The target is cell division protein ZapA from Natranaerovirga.

Target sequence: MSPKKDIQVLIGGKVYTLCGEESEEYMQKVALYINNKMSELQEAESAKKLNTHMAGILLALNVADDLFKAKEELNLLTTEVSKNLDEKEDYVAILENELLNEKAKLENAEAAINKLKEEKSLLEQQVVKYKKELDEYIETFGD

Starting minibinder: SLEFGGFTIYNADPDDYFILLAFALVAAADSDDESAKENLDELAEVAEEAFNRAVEEGEVELLRDDNGNFLIEELS

The predicted pose of the binder on its target:
């Protein structure tokens, strides 16, 4: 529950007192936008001849039009971002599957290496055994 | 005083109603409040209706300038 504060803003050369929940900084930005828009519209010759009532109506119409255009542009951008995220999600899924496949290949290679190390160790034992048997044979019969 | 979607403007001159409506439209545009968004649509319709009525009474037509802004031109 935010306390409401009185804020003074200048709009179209007149000072108004506002009461609401928005910050003064925000409301001053809004007033600036409106004042700039009023100035832009008054650059046209036809707008310079309008009384205050008609100038106000023209201002309100153009501001509503600006809002509609901005909302439409935001919707289009949001749709484009969503599409790009979907495409990236699909690509991530592909990469995840490829990573799983490579991990499986690594595990298989590690198992093969360990099996070869065991086989090498057994063969080394056999070589030592045969060398010992040969040495014993030579000592018995060679002289 | 005039009330627009969660804020009030005091000492408003009745002749300035549409200028203040335009201010209220911008102020409400960033609101996350669904009630303010519904008020925004209603306010925009009021502005459009008032404009169409004024155009019919003044025998003028609505044009767009090079910047995309609406302009009023009198029918000859």
């Amino acid at each position: 529950m935010s306390p409401k504060k009185d804020i003074q803003v200048l709009i179209g050369g007149k000072v108004y007192t506002l009461c609401g929940e928005e910050s003064e900084e925000y409301m001053q930005k809004v007033a600036l936008y409106i004042n700039n828009k009023m100035s832009e519209l008054q650059e046209a010759e036809s707008a310079k001849k309008l009384n205050t009532h008609m100038a106000g109506i023209l201002l309100a119409l153009n501001v509503a039009d600006d809002l509609f255009k901005a909302k439409e542009e935001l919707n289009l951008l949001t749709t484009e971002v969503s599409k790009n995220l979907d495409e990236k999600e699909d690509y991530v899924a592909i990469l995840e599957n490829e990573l799983l496949n490579e991990k499986a290949k690594l595990e298989n290679a590690e198992a093969a290496i360990n099996k070869l190390k065991e086989e090498k160790s057994l063969l080394e034992q056999q070589v030592v055994k045969y060398k010992k048997e040969l040495d014993e044979y030579i000592e018995t019969f060679g002289d | 005083s005039l009330e627009f979607g969660g804020f009030t403007i005091y000492n408003a001159d009745p002749d300035d109603y549409f200028i203040l409506l335009a201010f209220a439209l911008v102020a409400a545009a960033d609101s996350d409040d669904e009630s303010a968004k519904e008020n925004l649509d209603e306010l925009a319709e009021v502005a459009e209706e008032a404009f169409n009525r004024a155009v019919e009474e003044g025998e003028v037509e609505l044009l767009r300038d090079d910047n995309g802004n609406f302009l009023i031109e009198e029918l000859s």

Every structure and outcome here is a computed prediction, and none has been confirmed by experiment.

Round 1 applies I9V+L71Q to the starting design. I9, in the binder's first strand, lies against target Y16 and L18, and L71, in the third, against target A44. Predicted affinity goes up, and the variant becomes the parent sequence. V9 keeps both partners, while Q71 adds a hydrogen bond to the target's L41 backbone. Binder N11 also bonds to the backbone of target V15 and T17. These polar links may outweigh a few lost contacts, though neither edit is tested alone.

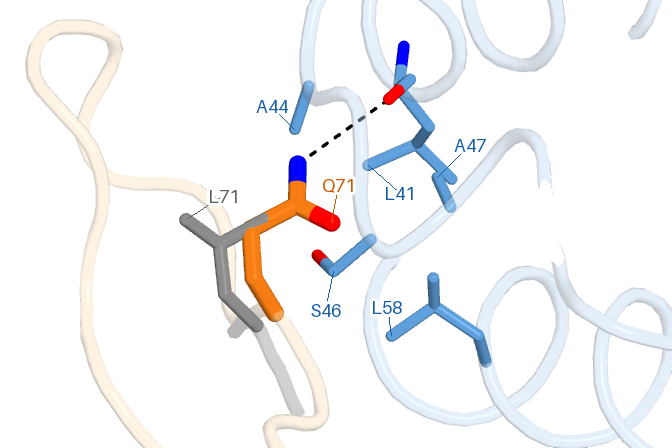
L71Q near target L41 and A44, with the old side chain gray, the new one orange and target residues blue. The close-ups each come from a single predicted structure, whose polar contacts are dashed; some don't hold up in repeat predictions, and the text doesn't count them.

Round 2 tries N11K+L20Q+A27E. Loop residue N11 makes those backbone bonds, while in the first helix L20 meets target Y16 and A27 meets target Y26 and V30. The variant is predicted to bind far less avidly than the parent sequence. No reliable complex emerges. Polar groups in two hydrophobic spots could be responsible, as could losing the asparagine's bonds.

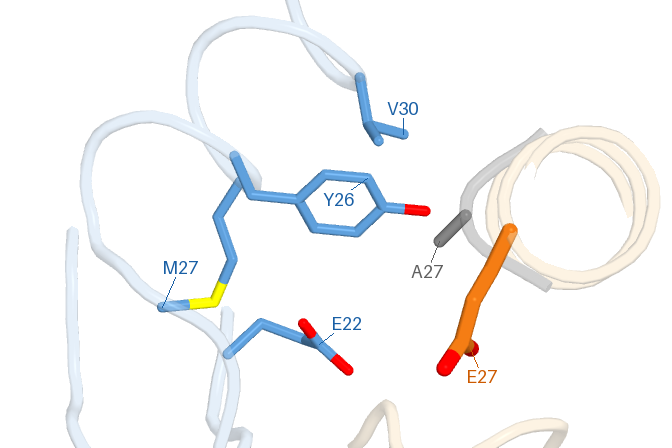
A27E beside target Y26, M27 and V30.

Round 3 tests D13M+A22W+Q71M. Loop residue D13 grazes target K14, A22 in the first helix sits against target L59, A60 and V63, and Q71 bonds to target L41. Given these edits, the variant is expected to fall far short of the parent sequence. The model cannot place it with confidence. One plausible cause is that tryptophan overfills the space around alanine.

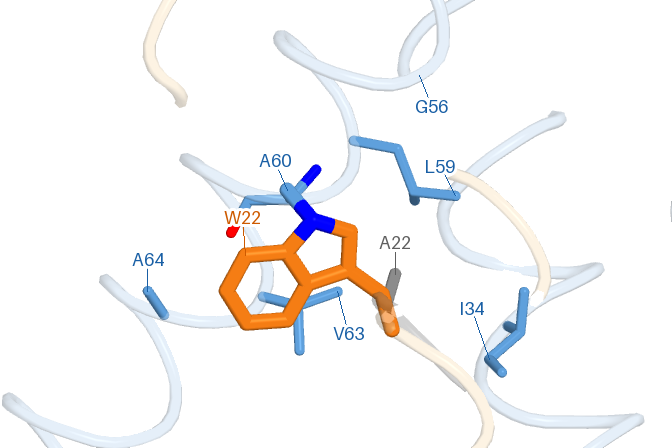
A22W among target L59, A60 and V63.

Round 4 brings D30L+L40A+I72L. D30, in the first helix, rests on target Y26, L40 in the second on target L67, and I72 in the third strand on target L58. The combination boosts predicted affinity and becomes the parent sequence. L30 stays on target Y26, A40 only brushes target L67, and L72 trades its packing for a backbone hydrogen bond to target S46. Leucine may suit the aromatic ring better than aspartate does, but the credit cannot be divided.

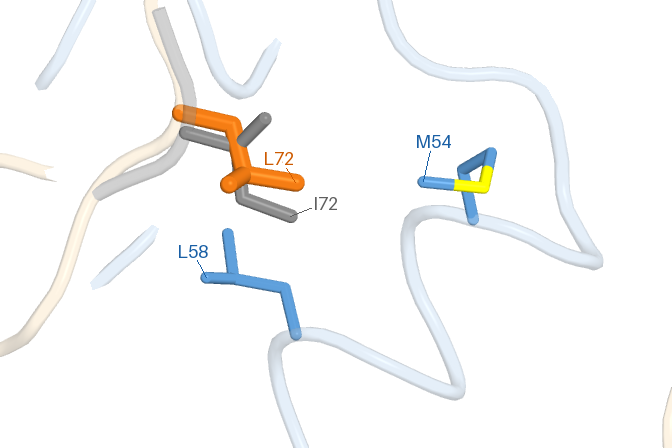
I72L near target M54 and L58.

Round 5 introduces F23Y+N52L. F23, in the first helix, nestles among target I11, L18, M27, V30, A31 and I34, whereas N52 in the second has no lasting partner. It would seem that the pair leaves predicted affinity about where it was, so the parent sequence stays. Y23 keeps the packing and bonds to the target's M27 backbone, and L52 stays clear of the target. The new bond may merely repay the cost of burying a hydroxyl.

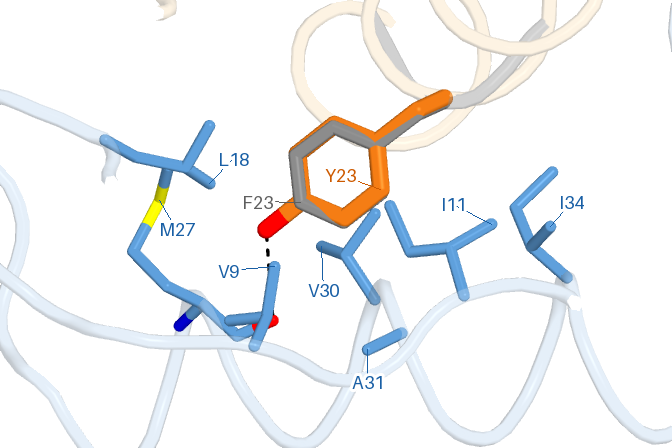
F23Y surrounded by target I11, L18, M27, V30, A31 and I34.

Round 6 combines F7I+D13W+A22W. F7, in the first strand, covers target L18 and M27, D13 skims target K14, and A22 abuts target L59 and A60. Predicted affinity goes sharply down, with no dependable binding arrangement. Sharing A22W with round 3 strengthens the suspicion of crowding, although both rounds also change D13.

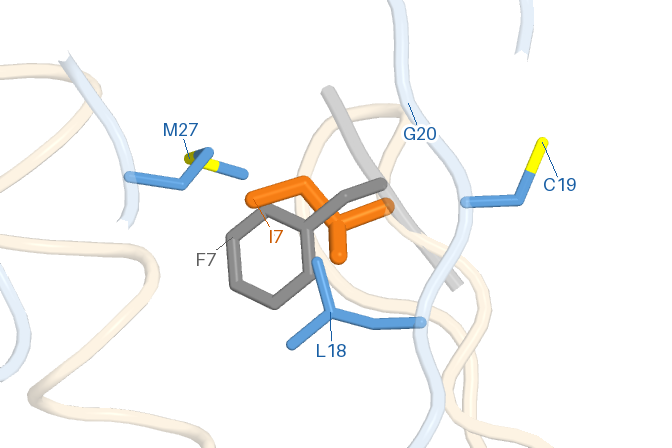
F7I beside target L18 and M27.

Round 7 makes F23Y+D41E+L63Y. F23 fills its hydrophobic pocket, D41 in the second helix forms a salt bridge with target K71, and L63 in the second strand has no stable contact. The variant is predicted to bind about as well as the parent sequence and is not kept. Y23 behaves as before, E41 preserves the bridge, and Y63 bonds to target S46. Retaining the ring and the charge probably keeps the essentials intact.

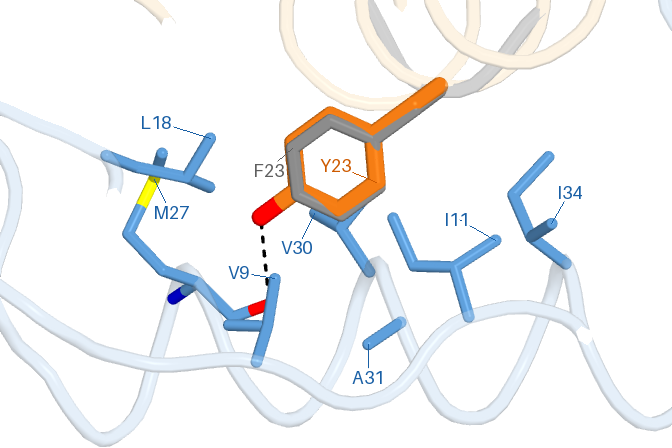
F23Y with target L18, M27, V30 and I34.

Round 8 examines V9I+L20D+F70W. V9 touches target Y16 and L18, and L20 touches target Y16. F70, in the third strand, lies on target L61 and D65, its backbone bonded to target N62. With these edits, the variant is expected to trail the parent sequence by a wide margin. W70 keeps those contacts, but I9 loses target Y16 and D20 hardly reaches it. Along with round 2, this suggests that position 20 prefers a hydrophobic side chain.

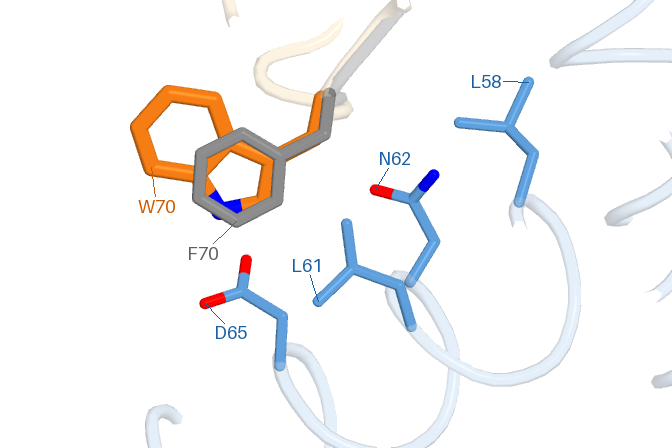
F70W next to target L61, N62 and D65.

Round 9 turns to I19V+F23I+V26S, all in the first helix. I19 touches target L59, F23 occupies its pocket, and V26 meets target V30, Y33, I34 and V63. The edits severely compromise predicted affinity. V19 shifts to target Y16, I23 retains only target I11, and S26 only target Y33. The smaller side chains probably leave the hydrophobic center underfilled.

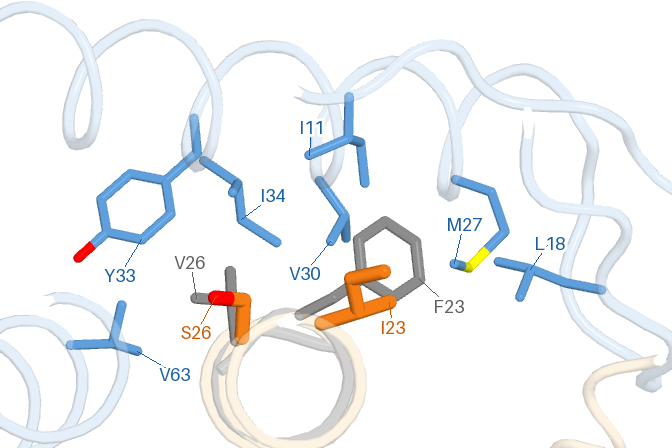
F23I+V26S facing target I11, V30, Y33 and I34.

Round 10 pairs E45F+N69Y. E45, in the second helix, has no regular partner, while N69 in the third strand hydrogen-bonds to target K37 and E40 and rests on target L41. It would seem that the pair leaves predicted affinity lower. F45 finds no partner either. Y69 keeps target E40 and L41 but loses K37, and binder G68 loses its backbone bond to target K69. The ring may be too bulky for this polar network.

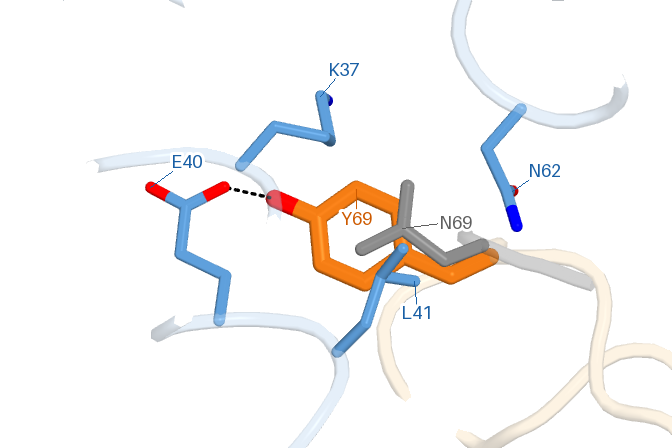
N69Y near target K37, E40 and L41.

Round 11 tries D41E+N69Y, altering the salt bridge to target K71 and the asparagine linking target K37 and E40. Predicted affinity goes down. E41 holds its bridge, while Y69 again loses target K37 and neighboring binder N67 and G68 shed contacts. Since D41E appeared tolerated in round 7, N69Y is the likelier cause.

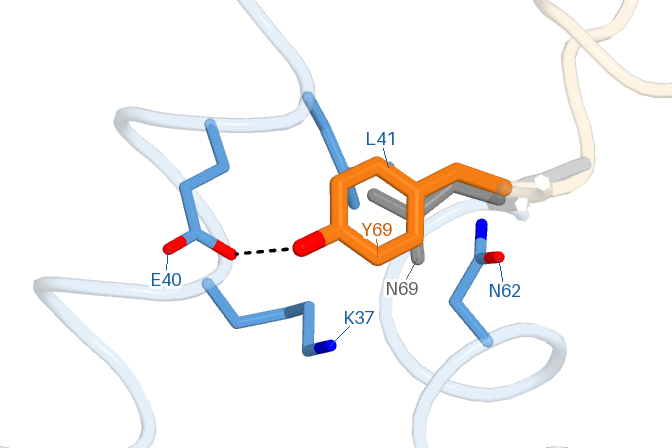
N69Y alongside target K37, E40, L41 and N62.

Round 12 tests F18S+L62F+L72S. F18, in the first helix, spreads over target H53, G56 and I57. L62 in the second strand grazes target L61, and the L72 backbone bonds to target S46. The variant is predicted to bind less avidly than the parent sequence. S18 swaps packing on target H53 for a bond to its backbone, F62 reaches target L58, and S72 keeps its bond. Serine probably cannot replace a broad ring over the shallow surface that a glycine offers.

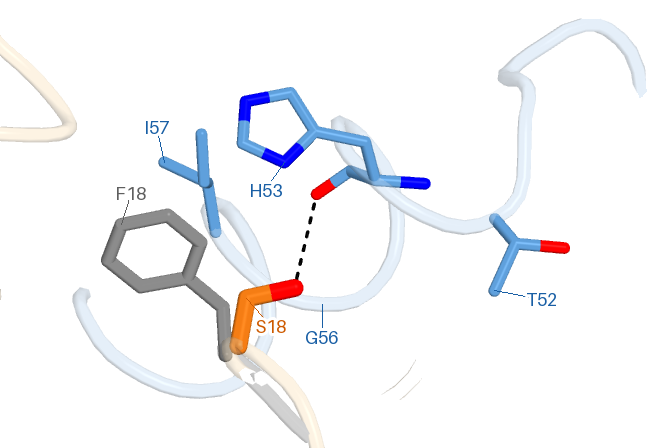
F18S beside target H53, G56 and I57.

Round 13 applies L21F+A22V+A50H. In the first helix, L21 brushes target A60 and A22 sits on target L59 and A60. In the second, A50 just reaches target I57. Given these edits, the variant is expected to fall well below the parent sequence. F21 has no consistent contact and H50 remains marginal. V22 adds target I34 and V63, but binder V26 loses target V63. Even valine may wedge the helices apart, so extra contacts need not mean a better fit.

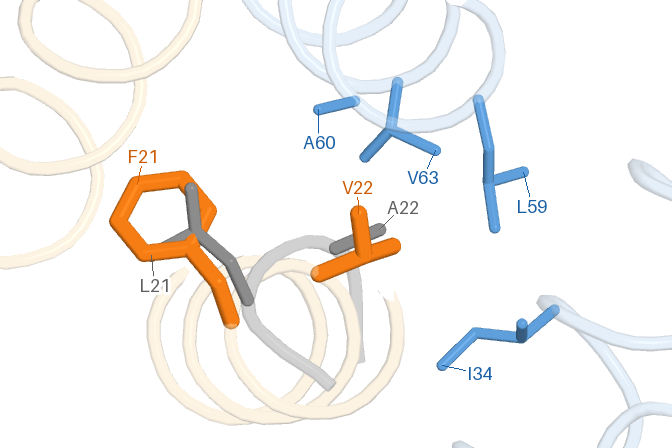
A22V+L21F near target I34, L59, A60 and V63.

Round 14 introduces F18L+F70I, replacing the ring on target H53, G56 and I57 and the ring on target L61 and D65. The pair compromises predicted affinity. Both new residues keep the same partners, so the contacts explain little. Flat aromatic faces may simply cover these surfaces better than branched chains.

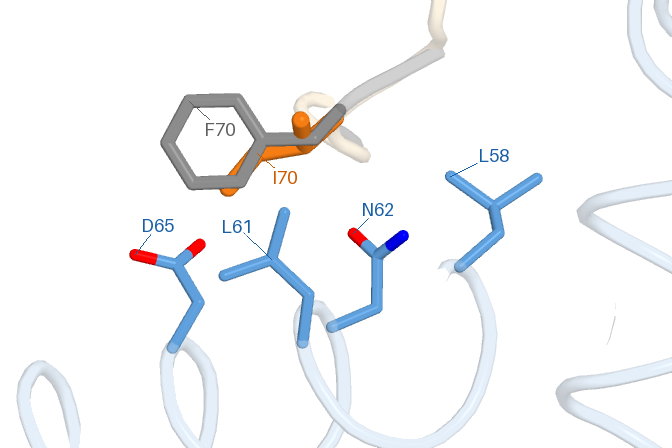
F70I against target L61, N62 and D65.

Round 15 combines V26I+N69D+F70I. V26 sits among target V30, Y33, I34 and V63, N69 links target K37 and E40, and F70 covers target L61 and D65. It would seem that the trio leaves predicted affinity much lower. I26 exchanges target I34 for L67, and I70 keeps its partners. D69 forms a salt bridge with target K37 but lies close to target E40 and D66, where repulsion may outweigh the gain.

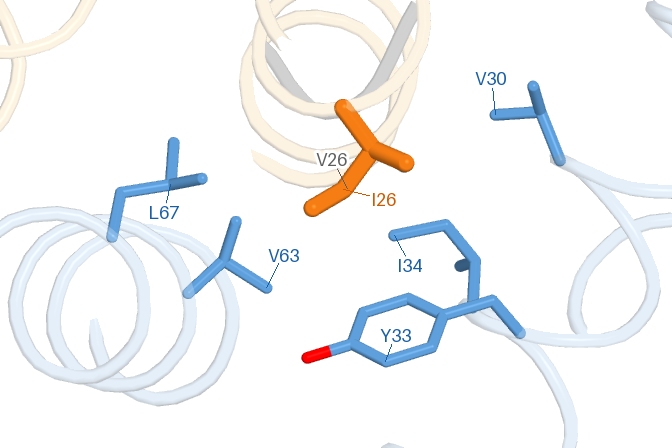
V26I among target V30, Y33, I34, V63 and L67.

Round 16 makes F18M+L72G. F18 lies across target H53, G56 and I57, and L72 bonds to target S46. Predicted affinity goes down. M18 loses target H53, again hinting that the ring matters. G72 keeps the backbone bond, though its flexibility could loosen the strand.

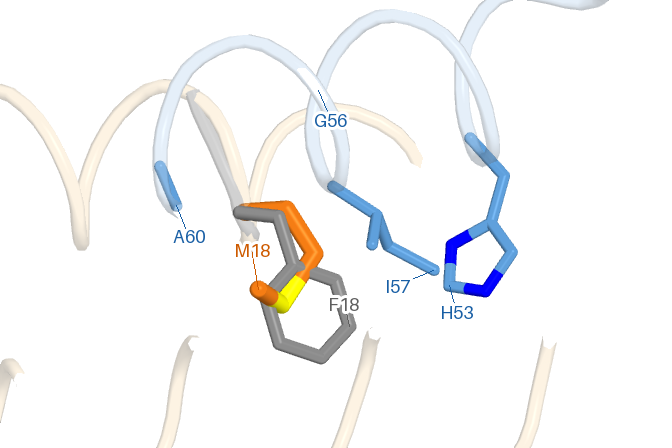
F18M near target H53, G56 and I57.

Round 17 tries T8R+F18M+A22L. T8, in the first strand, pairs backbone to backbone with target C19, F18 covers target H53, G56 and I57, and A22 meets target L59 and A60. The variant is predicted to bind far less avidly than the parent sequence. No trustworthy complex is found. Crowding at position 22 would fit every substitution tried there, although none was made alone.

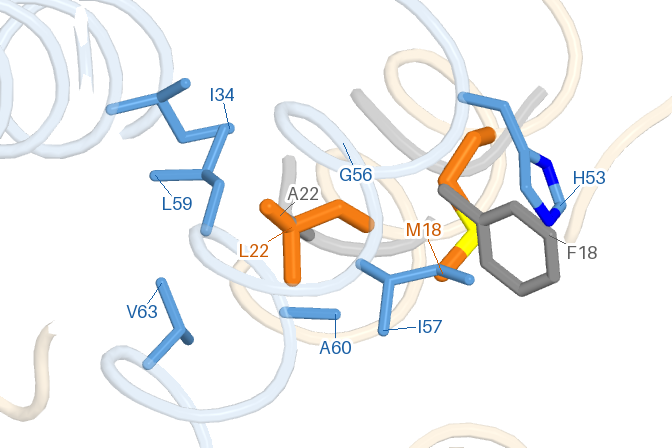
A22L+F18M facing target H53, G56, I57, L59 and A60.

The best design comes from round 4 and carries I9V+D30L+L40A+L71Q+I72L. It has a confidently modelled interface and is predicted to bind far better than the starting design.

Final sequence: SLEFGGFTVYNADPDDYFILLAFALVAAALSDDESAKENADELAEVAEEAFNRAVEEGEVELLRDDNGNFQLEELS

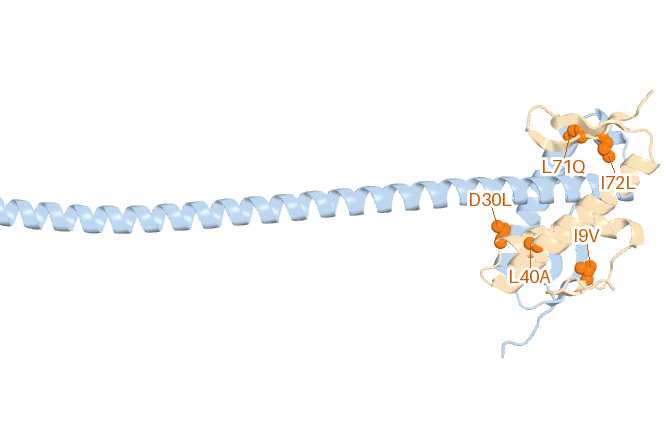
The final complex, with the target pale blue, the binder pale orange and the changed side chains as orange spheres.

Against this target, the predictions favor a closely fitted hydrophobic first helix. Binder position 23 takes phenylalanine or tyrosine in the pocket around target L18, M27, V30 and I34. Position 18 prefers phenylalanine over target G56 and I57, position 22 alanine against target L59 and A60, and position 26 valine. Leucines at 20 and 30 suit target Y16 and Y26.

Around that helix, the predictions favor backbone pairing of binder T8 and Y10 with target C19 and T17, supported by V9 and N11. In the third strand they favor neutral asparagine at 69 between target K37 and E40, phenylalanine at 70 on target L61, and glutamine at 71 reaching the target's L41 backbone. Either acid at binder position 41 pairs with target K71.

Most of these preferences are inferred from combined edits. On that evidence, the predictions argue against enlarging position 22, removing the rings at 18, 23 or 70, making position 20 polar, and putting bulk or negative charge at 69.